# Designing a nanobody against a DinB-like protein

The target is a DinB-like domain-containing protein from Chloroflexota.

Target sequence: MTSTQEKITVTRDELFAHLNTTVAQFIELYQHIPNPEAVQVDAWTAKNVLCHVTFWHESFARNVRDLVNDIPPRPLKGRYADLNQQCFAEMDPLPIETILQRFSNAQDTIRANVFNPKLTLIPYKKGSRDYTPEEHLYIVTEHVQDHLQTIKKIISRRKA

Starting nanobody, numbered sequentially like the target: QVQLVESGGGLVQPGGSLRLSCAASGFIFEDYTMNWYRQVPGQGLEWVTSIEPSGDIDYADSVKGRFTVSRDNPKSTVSLQMNSLKPEDTGVYYCMALGPYGVIGKHWGQGTQVTVSS

Folding the sequences together gives this model.
Amino acid sequence: MTSTQEKITVTRDELFAHLNTTVAQFIELYQHIPNPEAVQVDAWTAKNVLCHVTFWHESFARNVRDLVNDIPPRPLKGRYADLNQQCFAEMDPLPIETILQRFSNAQDTIRANVFNPKLTLIPYKKGSRDYTPEEHLYIVTEHVQDHLQTIKKIISRRKA
Amino acid sequence: QVQLVESGGGLVQPGGSLRLSCAASGFIFEDYTMNWYRQVPGQGLEWVTSIEPSGDIDYADSVKGRFTVSRDNPKSTVSLQMNSLKPEDTGVYYCMALGPYGVIGKHWGQGTQVTVSS
């Protein structure tokens, strides 16, 4: 039985473990979607969703790595709409397998760096506030989890 | 519990002005993109303006130069100053909040009526 304090306090290790599980589930889901370009998720295809999640995962990974290596991080800048268009222009032509590998590589980079004790605040997006590693891990996990559950629901309805 | 409450609507003559306000609670307001939408009679829901945490702002072409959005993060409010109002601006105005990445935690207010009529 955990202490009351441990129930309200989630460690960086626990937050990363949750992210890692969610990322693995997201990758596994896409390995079993035969044609993500044909699966509609509101205004986007399932492939667009994968590109979007990967684009932001790479941004988080890059910022963490740069901070650990004493390189000034370069968080993404601009409106969400413009960044999404940039993302799709760069990534939509790529094979699914390539995008999945990029997502996996970004996760490996996060794993290698996010526990470094020099990390205090990690930028997310230019002009937004910076997050602690714990906040950032939580928010990125919610992002991936939300998309994962949305796509699972759509696919489940087609099979039932 | 997330809550968005719009206020400031009313009846105004063409050429007049109104200032709408949206009070937010139940989330970290400074992390959210705040949006205004409107439901115009006989038309669908129309996006009006967005203001991101960075301060980046965008407007629908139909309101550029007449409407100004602003946010007050300490007070958790977003405001819409509407000038040079036209009858076609009549509608129910909704505040909508989008969380980080522009997708997490979408929340809608209940709306406030704006009527532009002689």

All structures and binding effects below are model predictions, and experiments might show otherwise.

## Trial 1: p.Tyr101Met

Replacing Tyr101 in the nanobody's CDR3 with methionine weakens predicted binding relative to the starting design, the initial reference. Tyrosine packs against the target's Trp56, Tyr124, Ile139, Val140 and His143, and its backbone hydrogen-bonds to Tyr80 and Tyr124. Methionine loses Val140 and those bonds, suggesting that a flexible chain fills this largely hydrophobic pocket less well.

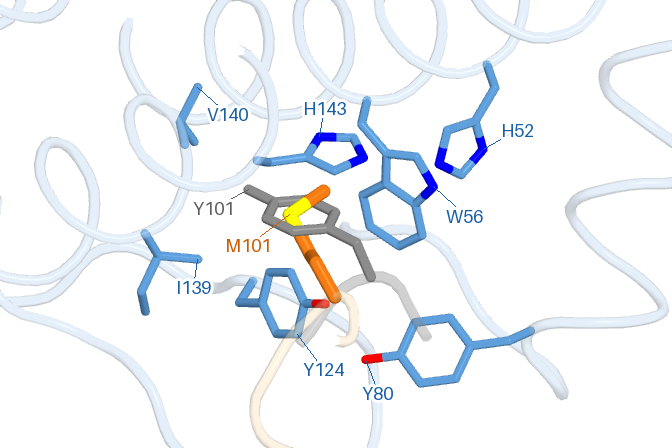
Position 101 in p.Tyr101Met, with the old side chain gray, the new one orange, and target residues including Trp56, Tyr124 and His143 blue. Here and below, any dashes link polar atoms that lie close in one sampled model; some don't hold up in repeat predictions, and the text doesn't count them.

## Trial 2: p.Glu52Ile

With isoleucine at CDR2 position 52, the nanobody is far less likely to bind, by the model. Glu52 lies against the target's Arg79 and Tyr80, hydrogen-bonds to the Tyr80 backbone and forms a salt bridge with Lys125. Isoleucine cannot make these polar interactions, which may explain why no reliable binding pose emerges.

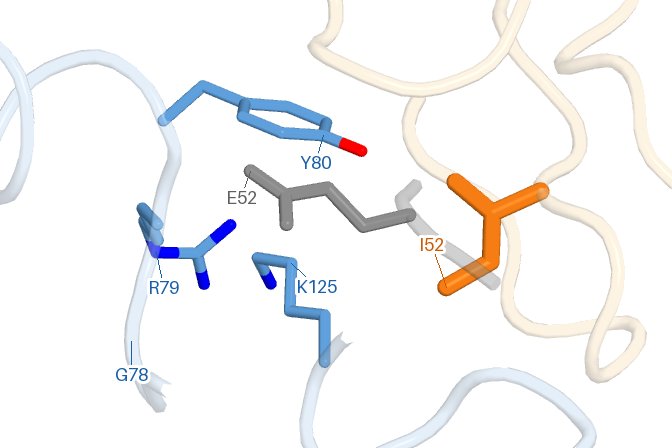
The p.Glu52Ile site with target Arg79, Tyr80 and Lys125.

## Trial 3: p.Gly102Arg

Arginine in place of CDR3 Gly102 makes predicted binding much weaker. Glycine only grazes target Tyr80. Arginine finds no lasting partner, and neighboring Tyr101 loses its backbone hydrogen bond to Tyr80, so the bulky side chain may disturb the loop.

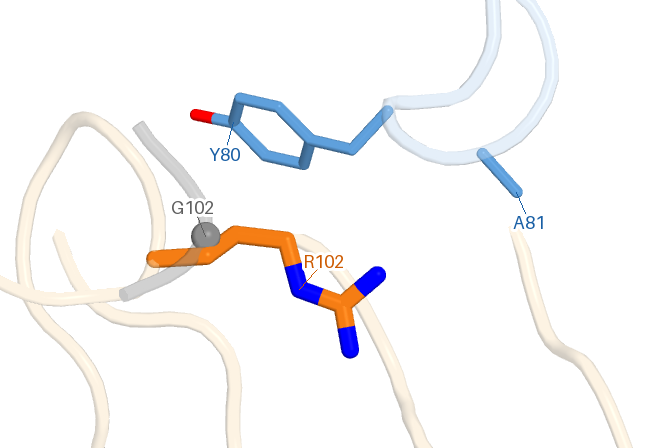
The p.Gly102Arg site with target Tyr80 and Ala81.

## Trial 4: p.Asp31His + p.Thr33Ile

These CDR1 replacements together leave the nanobody much less likely to bind, by the model. Asp31 forms a salt bridge with target Arg129 and both packs against and hydrogen-bonds to Tyr131, while Thr33 just brushes Tyr80. The variant cannot be placed with confidence. Losing the negative charge is a plausible cause, but the replacements are not tested separately.

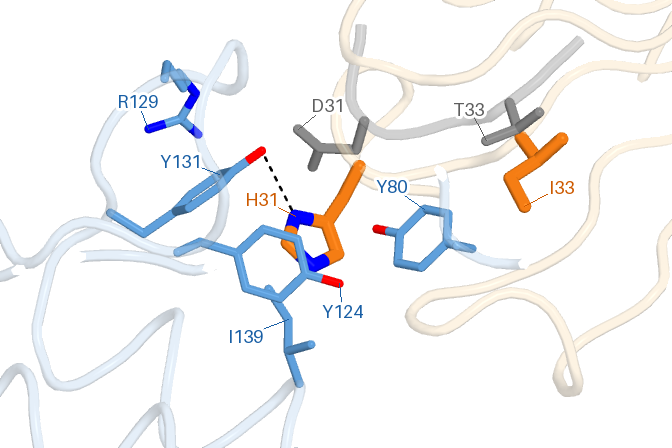
The p.Asp31His + p.Thr33Ile sites with target Tyr80, Arg129 and Tyr131.

## Trial 5: p.Glu30Trp

Predicted binding is weaker when tryptophan replaces CDR1 Glu30. Glutamate rests against Arg129, in a target loop, and pairs with its positive charge. Tryptophan makes no consistent contact, so charge seems more useful here than aromatic surface.

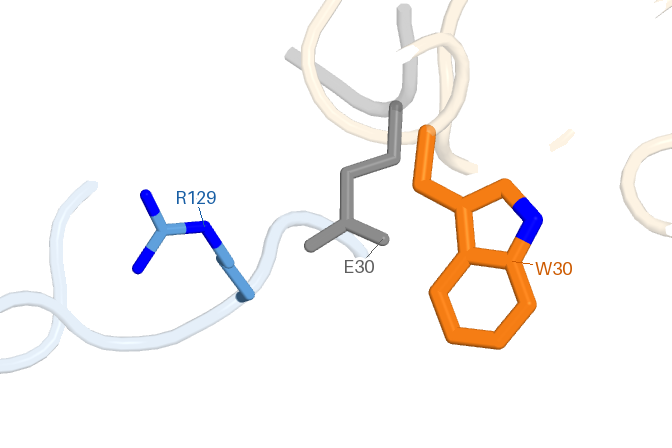
The p.Glu30Trp site with target Arg129.

## Trial 6: p.Tyr101Leu

Leucine at position 101 makes the nanobody less likely to bind, by the model. It retains most of tyrosine's packing but loses target Val140 and the backbone bond to Tyr80. Nearby, the binder's Val103 gains contact with Glu142 and His143, while its Ile104 leaves His143. Hydrophobicity alone appears insufficient for this pocket.

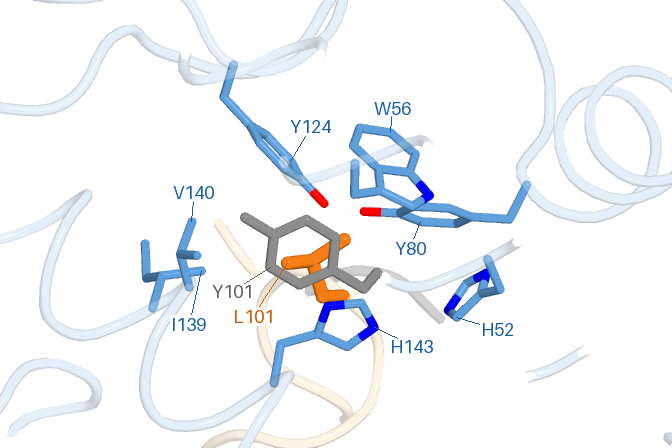
The p.Tyr101Leu site with target Trp56, Tyr124, Val140 and His143.

## Trial 7: p.Glu52Leu + p.Asp58Asn

This pair of CDR2 replacements weakens predicted binding greatly. It removes the carboxylates that pair Glu52 with target Lys125 and Asp58 with target Arg79, and the model finds no convincing pose. Trial 2 suggests that losing Glu52 could suffice, leaving the contribution of Asp58 uncertain.

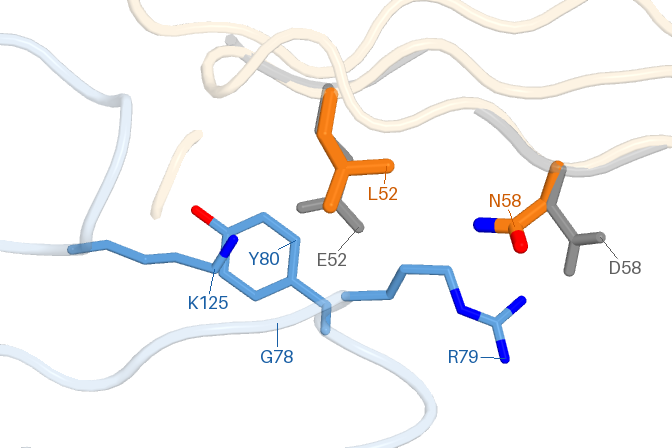
The p.Glu52Leu + p.Asp58Asn variant laid onto the reference pose, with target Arg79, Tyr80 and Lys125.

## Trial 8: p.Ile104Thr

Threonine at CDR3 position 104 strengthens predicted binding. Isoleucine packs against Glu142 and His143 on a target helix, whereas threonine contacts His143, Asp146 and His147, a turn further along. A smaller, hydroxyl-bearing side chain probably suits this polar surface better. The variant becomes the reference.

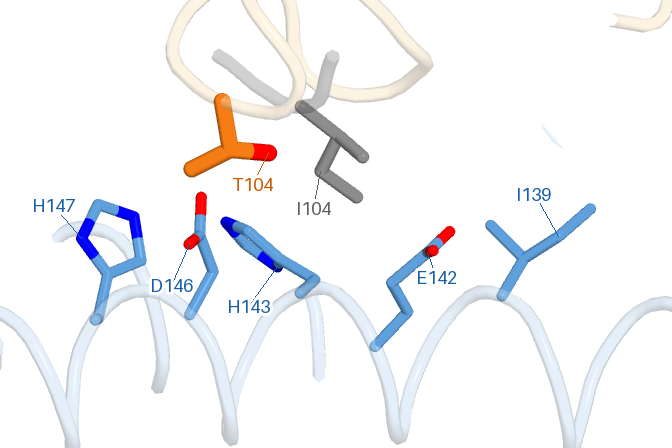
The p.Ile104Thr site with target Glu142, His143, Asp146 and His147.

## Trial 9: p.Thr104Pro

Changing the new threonine to proline leaves predicted binding far weaker. Steady contact with target His143, Asp146 and His147 disappears, as does the backbone bond from the binder's Tyr101 to Tyr80, although its Asp31 gains packing against Arg129. Proline's constrained backbone may reshape CDR3. The reference keeps Thr104.

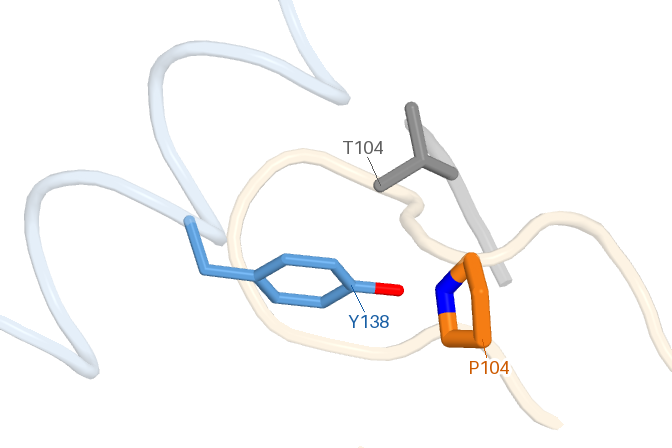
The p.Thr104Pro site with target Tyr138, showing the old binder laid onto the new pose.

## Trial 10: p.Gly105Thr

By the model, threonine at CDR3 position 105 makes the nanobody less likely to bind. A glancing contact with target Asp146 gives way to an equally faint one with Glu142, which does little to explain the result.

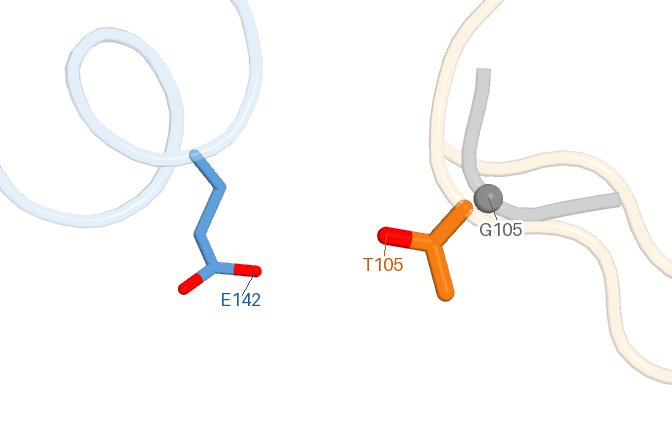
The p.Gly105Thr site with target Glu142.

## Trial 11: p.Tyr101Asn

Asparagine at position 101 gives weaker predicted binding. It hydrogen-bonds to the backbone of target Ile139, and the binder's Pro100 gains a backbone bond to Tyr80. Of tyrosine's packing partners, however, only His143 remains. The new bonds apparently cannot make up for an underfilled pocket.

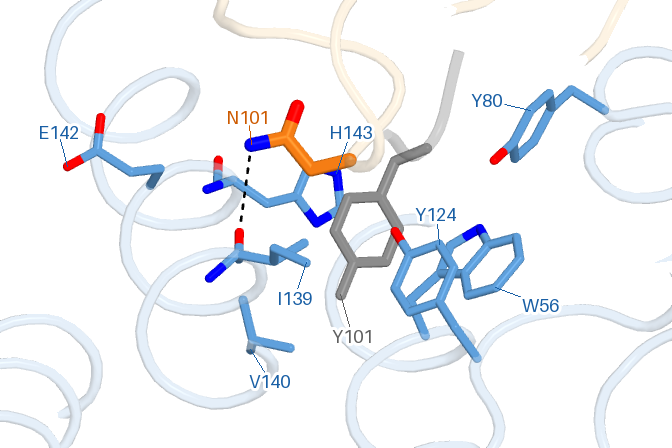
The p.Tyr101Asn site with target Trp56, Tyr80, Ile139 and His143.

## Trial 12: p.Tyr101Phe

Phenylalanine, which differs from Tyr101 only in lacking the hydroxyl, is also predicted to bind more weakly. All the packing and backbone hydrogen bonds persist, so the contacts do not explain the loss. The hydroxyl may contribute in a way they do not capture.

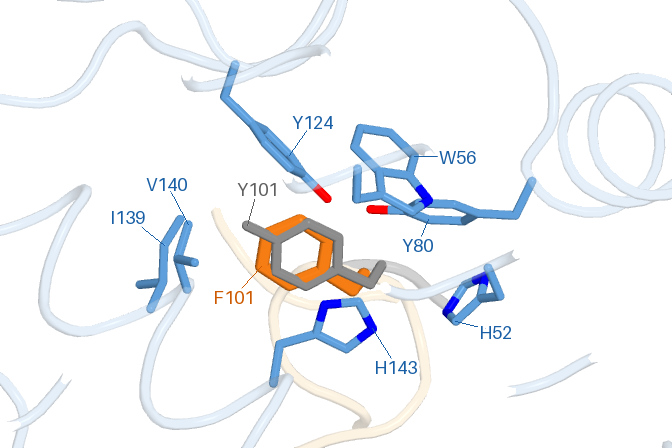
The p.Tyr101Phe site with target His52, Trp56, Tyr124 and His143.

## Trial 13: p.Ser54Asp

With aspartate replacing CDR2 Ser54, the nanobody is less likely to bind, by the model. Aspartate keeps serine's contact with target Gly127 and adds a salt bridge to Lys125, so the contacts alone would suggest a gain. Burying a charge, or placing it near the binder's Glu52, may cost more than the bridge returns.

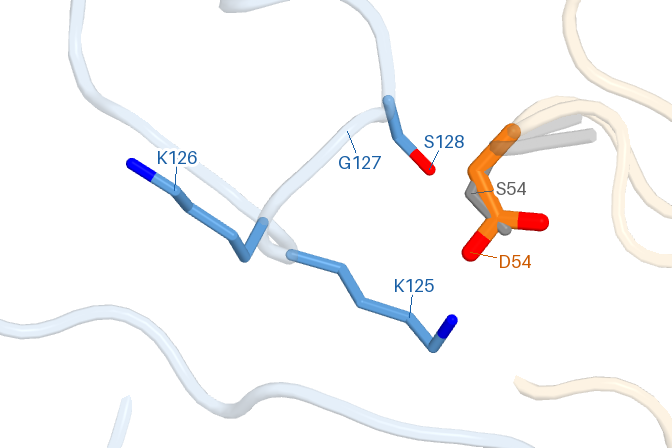
The p.Ser54Asp site with target Lys125, Gly127 and Ser128.

## Trial 14: p.Ile28Trp

Predicted binding is stronger with tryptophan at CDR1 position 28. Isoleucine scarcely reaches target Arg129. Tryptophan packs against Thr4, Ile8, Tyr131, Glu135, Tyr138 and Ile139 and hydrogen-bonds to the Glu6 backbone, while the binder's Asp31 gains packing against Arg129. The broad ring seems to fill a space between the target's N-terminal segment and a helix. This variant, carrying Thr104 and Trp28, becomes the reference.

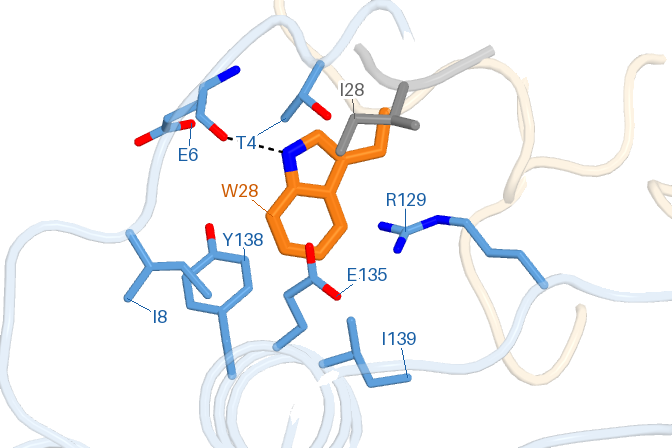
The p.Ile28Trp site with target Glu6, Ile8, Glu135, Tyr138 and Ile139.

## Trial 15: p.Pro53Asp + p.Gly105Gln

Together, these CDR2 and CDR3 replacements make the nanobody more likely to bind, by the model. Pro53 only skims target Gly127 and Ser128, whereas aspartate hydrogen-bonds to Ser128. Gln105 keeps the backbone bond to Asp146 that glycine makes in the current reference. The gain comes despite the binder's Glu52 losing its bridge to Lys125 and its Tyr101 losing the bond to Tyr80. The Ser128 bond may help, but neither replacement can be credited alone. Both enter the reference.

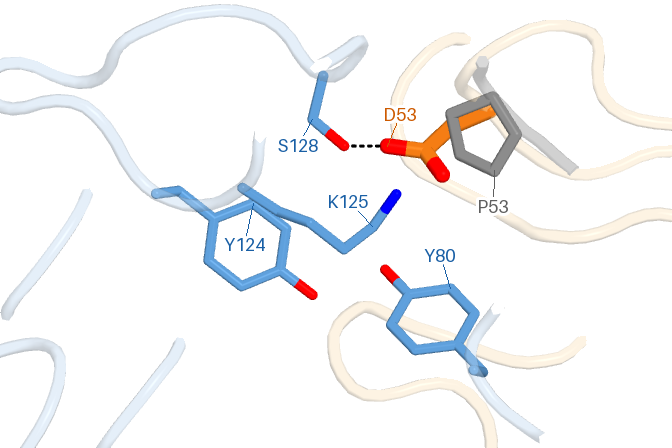
The p.Pro53Asp site with target Tyr80, Lys125 and Ser128.

## Trial 16: p.Trp28Met + p.Asp31Glu

Predicted binding is much weaker with this CDR1 pair. Methionine gives up tryptophan's packing against target Ile8, Glu135, Tyr138 and Ile139, and only brushes Lys7 and Arg129. Glu31 keeps the Arg129 salt bridge and packs against Tyr131 and Ile139, but lacks aspartate's hydrogen bond to Tyr131. Elsewhere, the binder's Glu52 regains Lys125, Asp53 bonds to Tyr80 and Val103 meets His52. These gains apparently do not compensate, though either replacement could drive the loss.

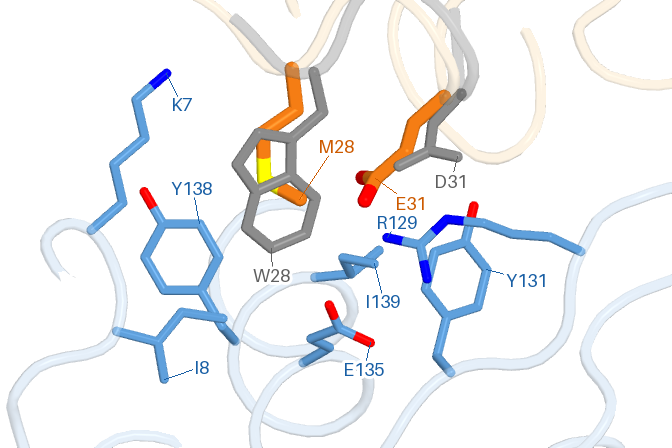
The p.Trp28Met + p.Asp31Glu sites with target Ile8, Arg129, Tyr131 and Tyr138.

## The final design and the target's preferences

The best design is the reference from trial 15, p.Ile28Trp + p.Pro53Asp + p.Ile104Thr + p.Gly105Gln. Its predicted binding is far stronger than the starting nanobody's, and its interface is modelled with confidence.

Final sequence: QVQLVESGGGLVQPGGSLRLSCAASGFWFEDYTMNWYRQVPGQGLEWVTSIEDSGDIDYADSVKGRFTVSRDNPKSTVSLQMNSLKPEDTGVYYCMALGPYGVTQKHWGQGTQVTVSS

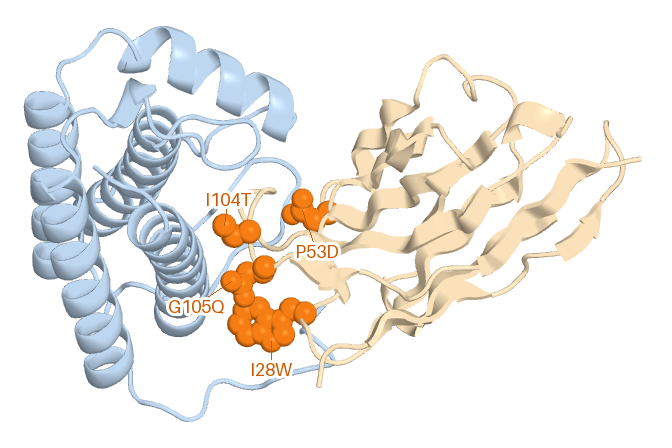
The final complex, with the target pale blue, the nanobody pale orange and side chains that differ from the start as orange spheres.

The predictions favor aromatic anchors at binder positions 28 and 101. Tryptophan at 28 covers target Ile8, Tyr138 and Ile139. Tyrosine at 101, in the pocket lined by Trp56, Tyr124, Val140 and His143, outperforms every alternative tried, even phenylalanine.

They also favor acidic side chains facing the target's basic loops: Glu30 and Asp31 toward Arg129, and Glu52 and Asp58 near Arg79, with the clearest evidence at 30 and 52. Small, polar Thr104 suits the target's His143, Asp146 and His147, and Asp53 with Gln105 is favored as a pair.

The predictions argue against hydrophobic residues at binder positions 30 and 52, arginine at 102, proline at 104 and threonine at 105. They also disfavor aspartate at 54, where an extra salt bridge does not yield a better design.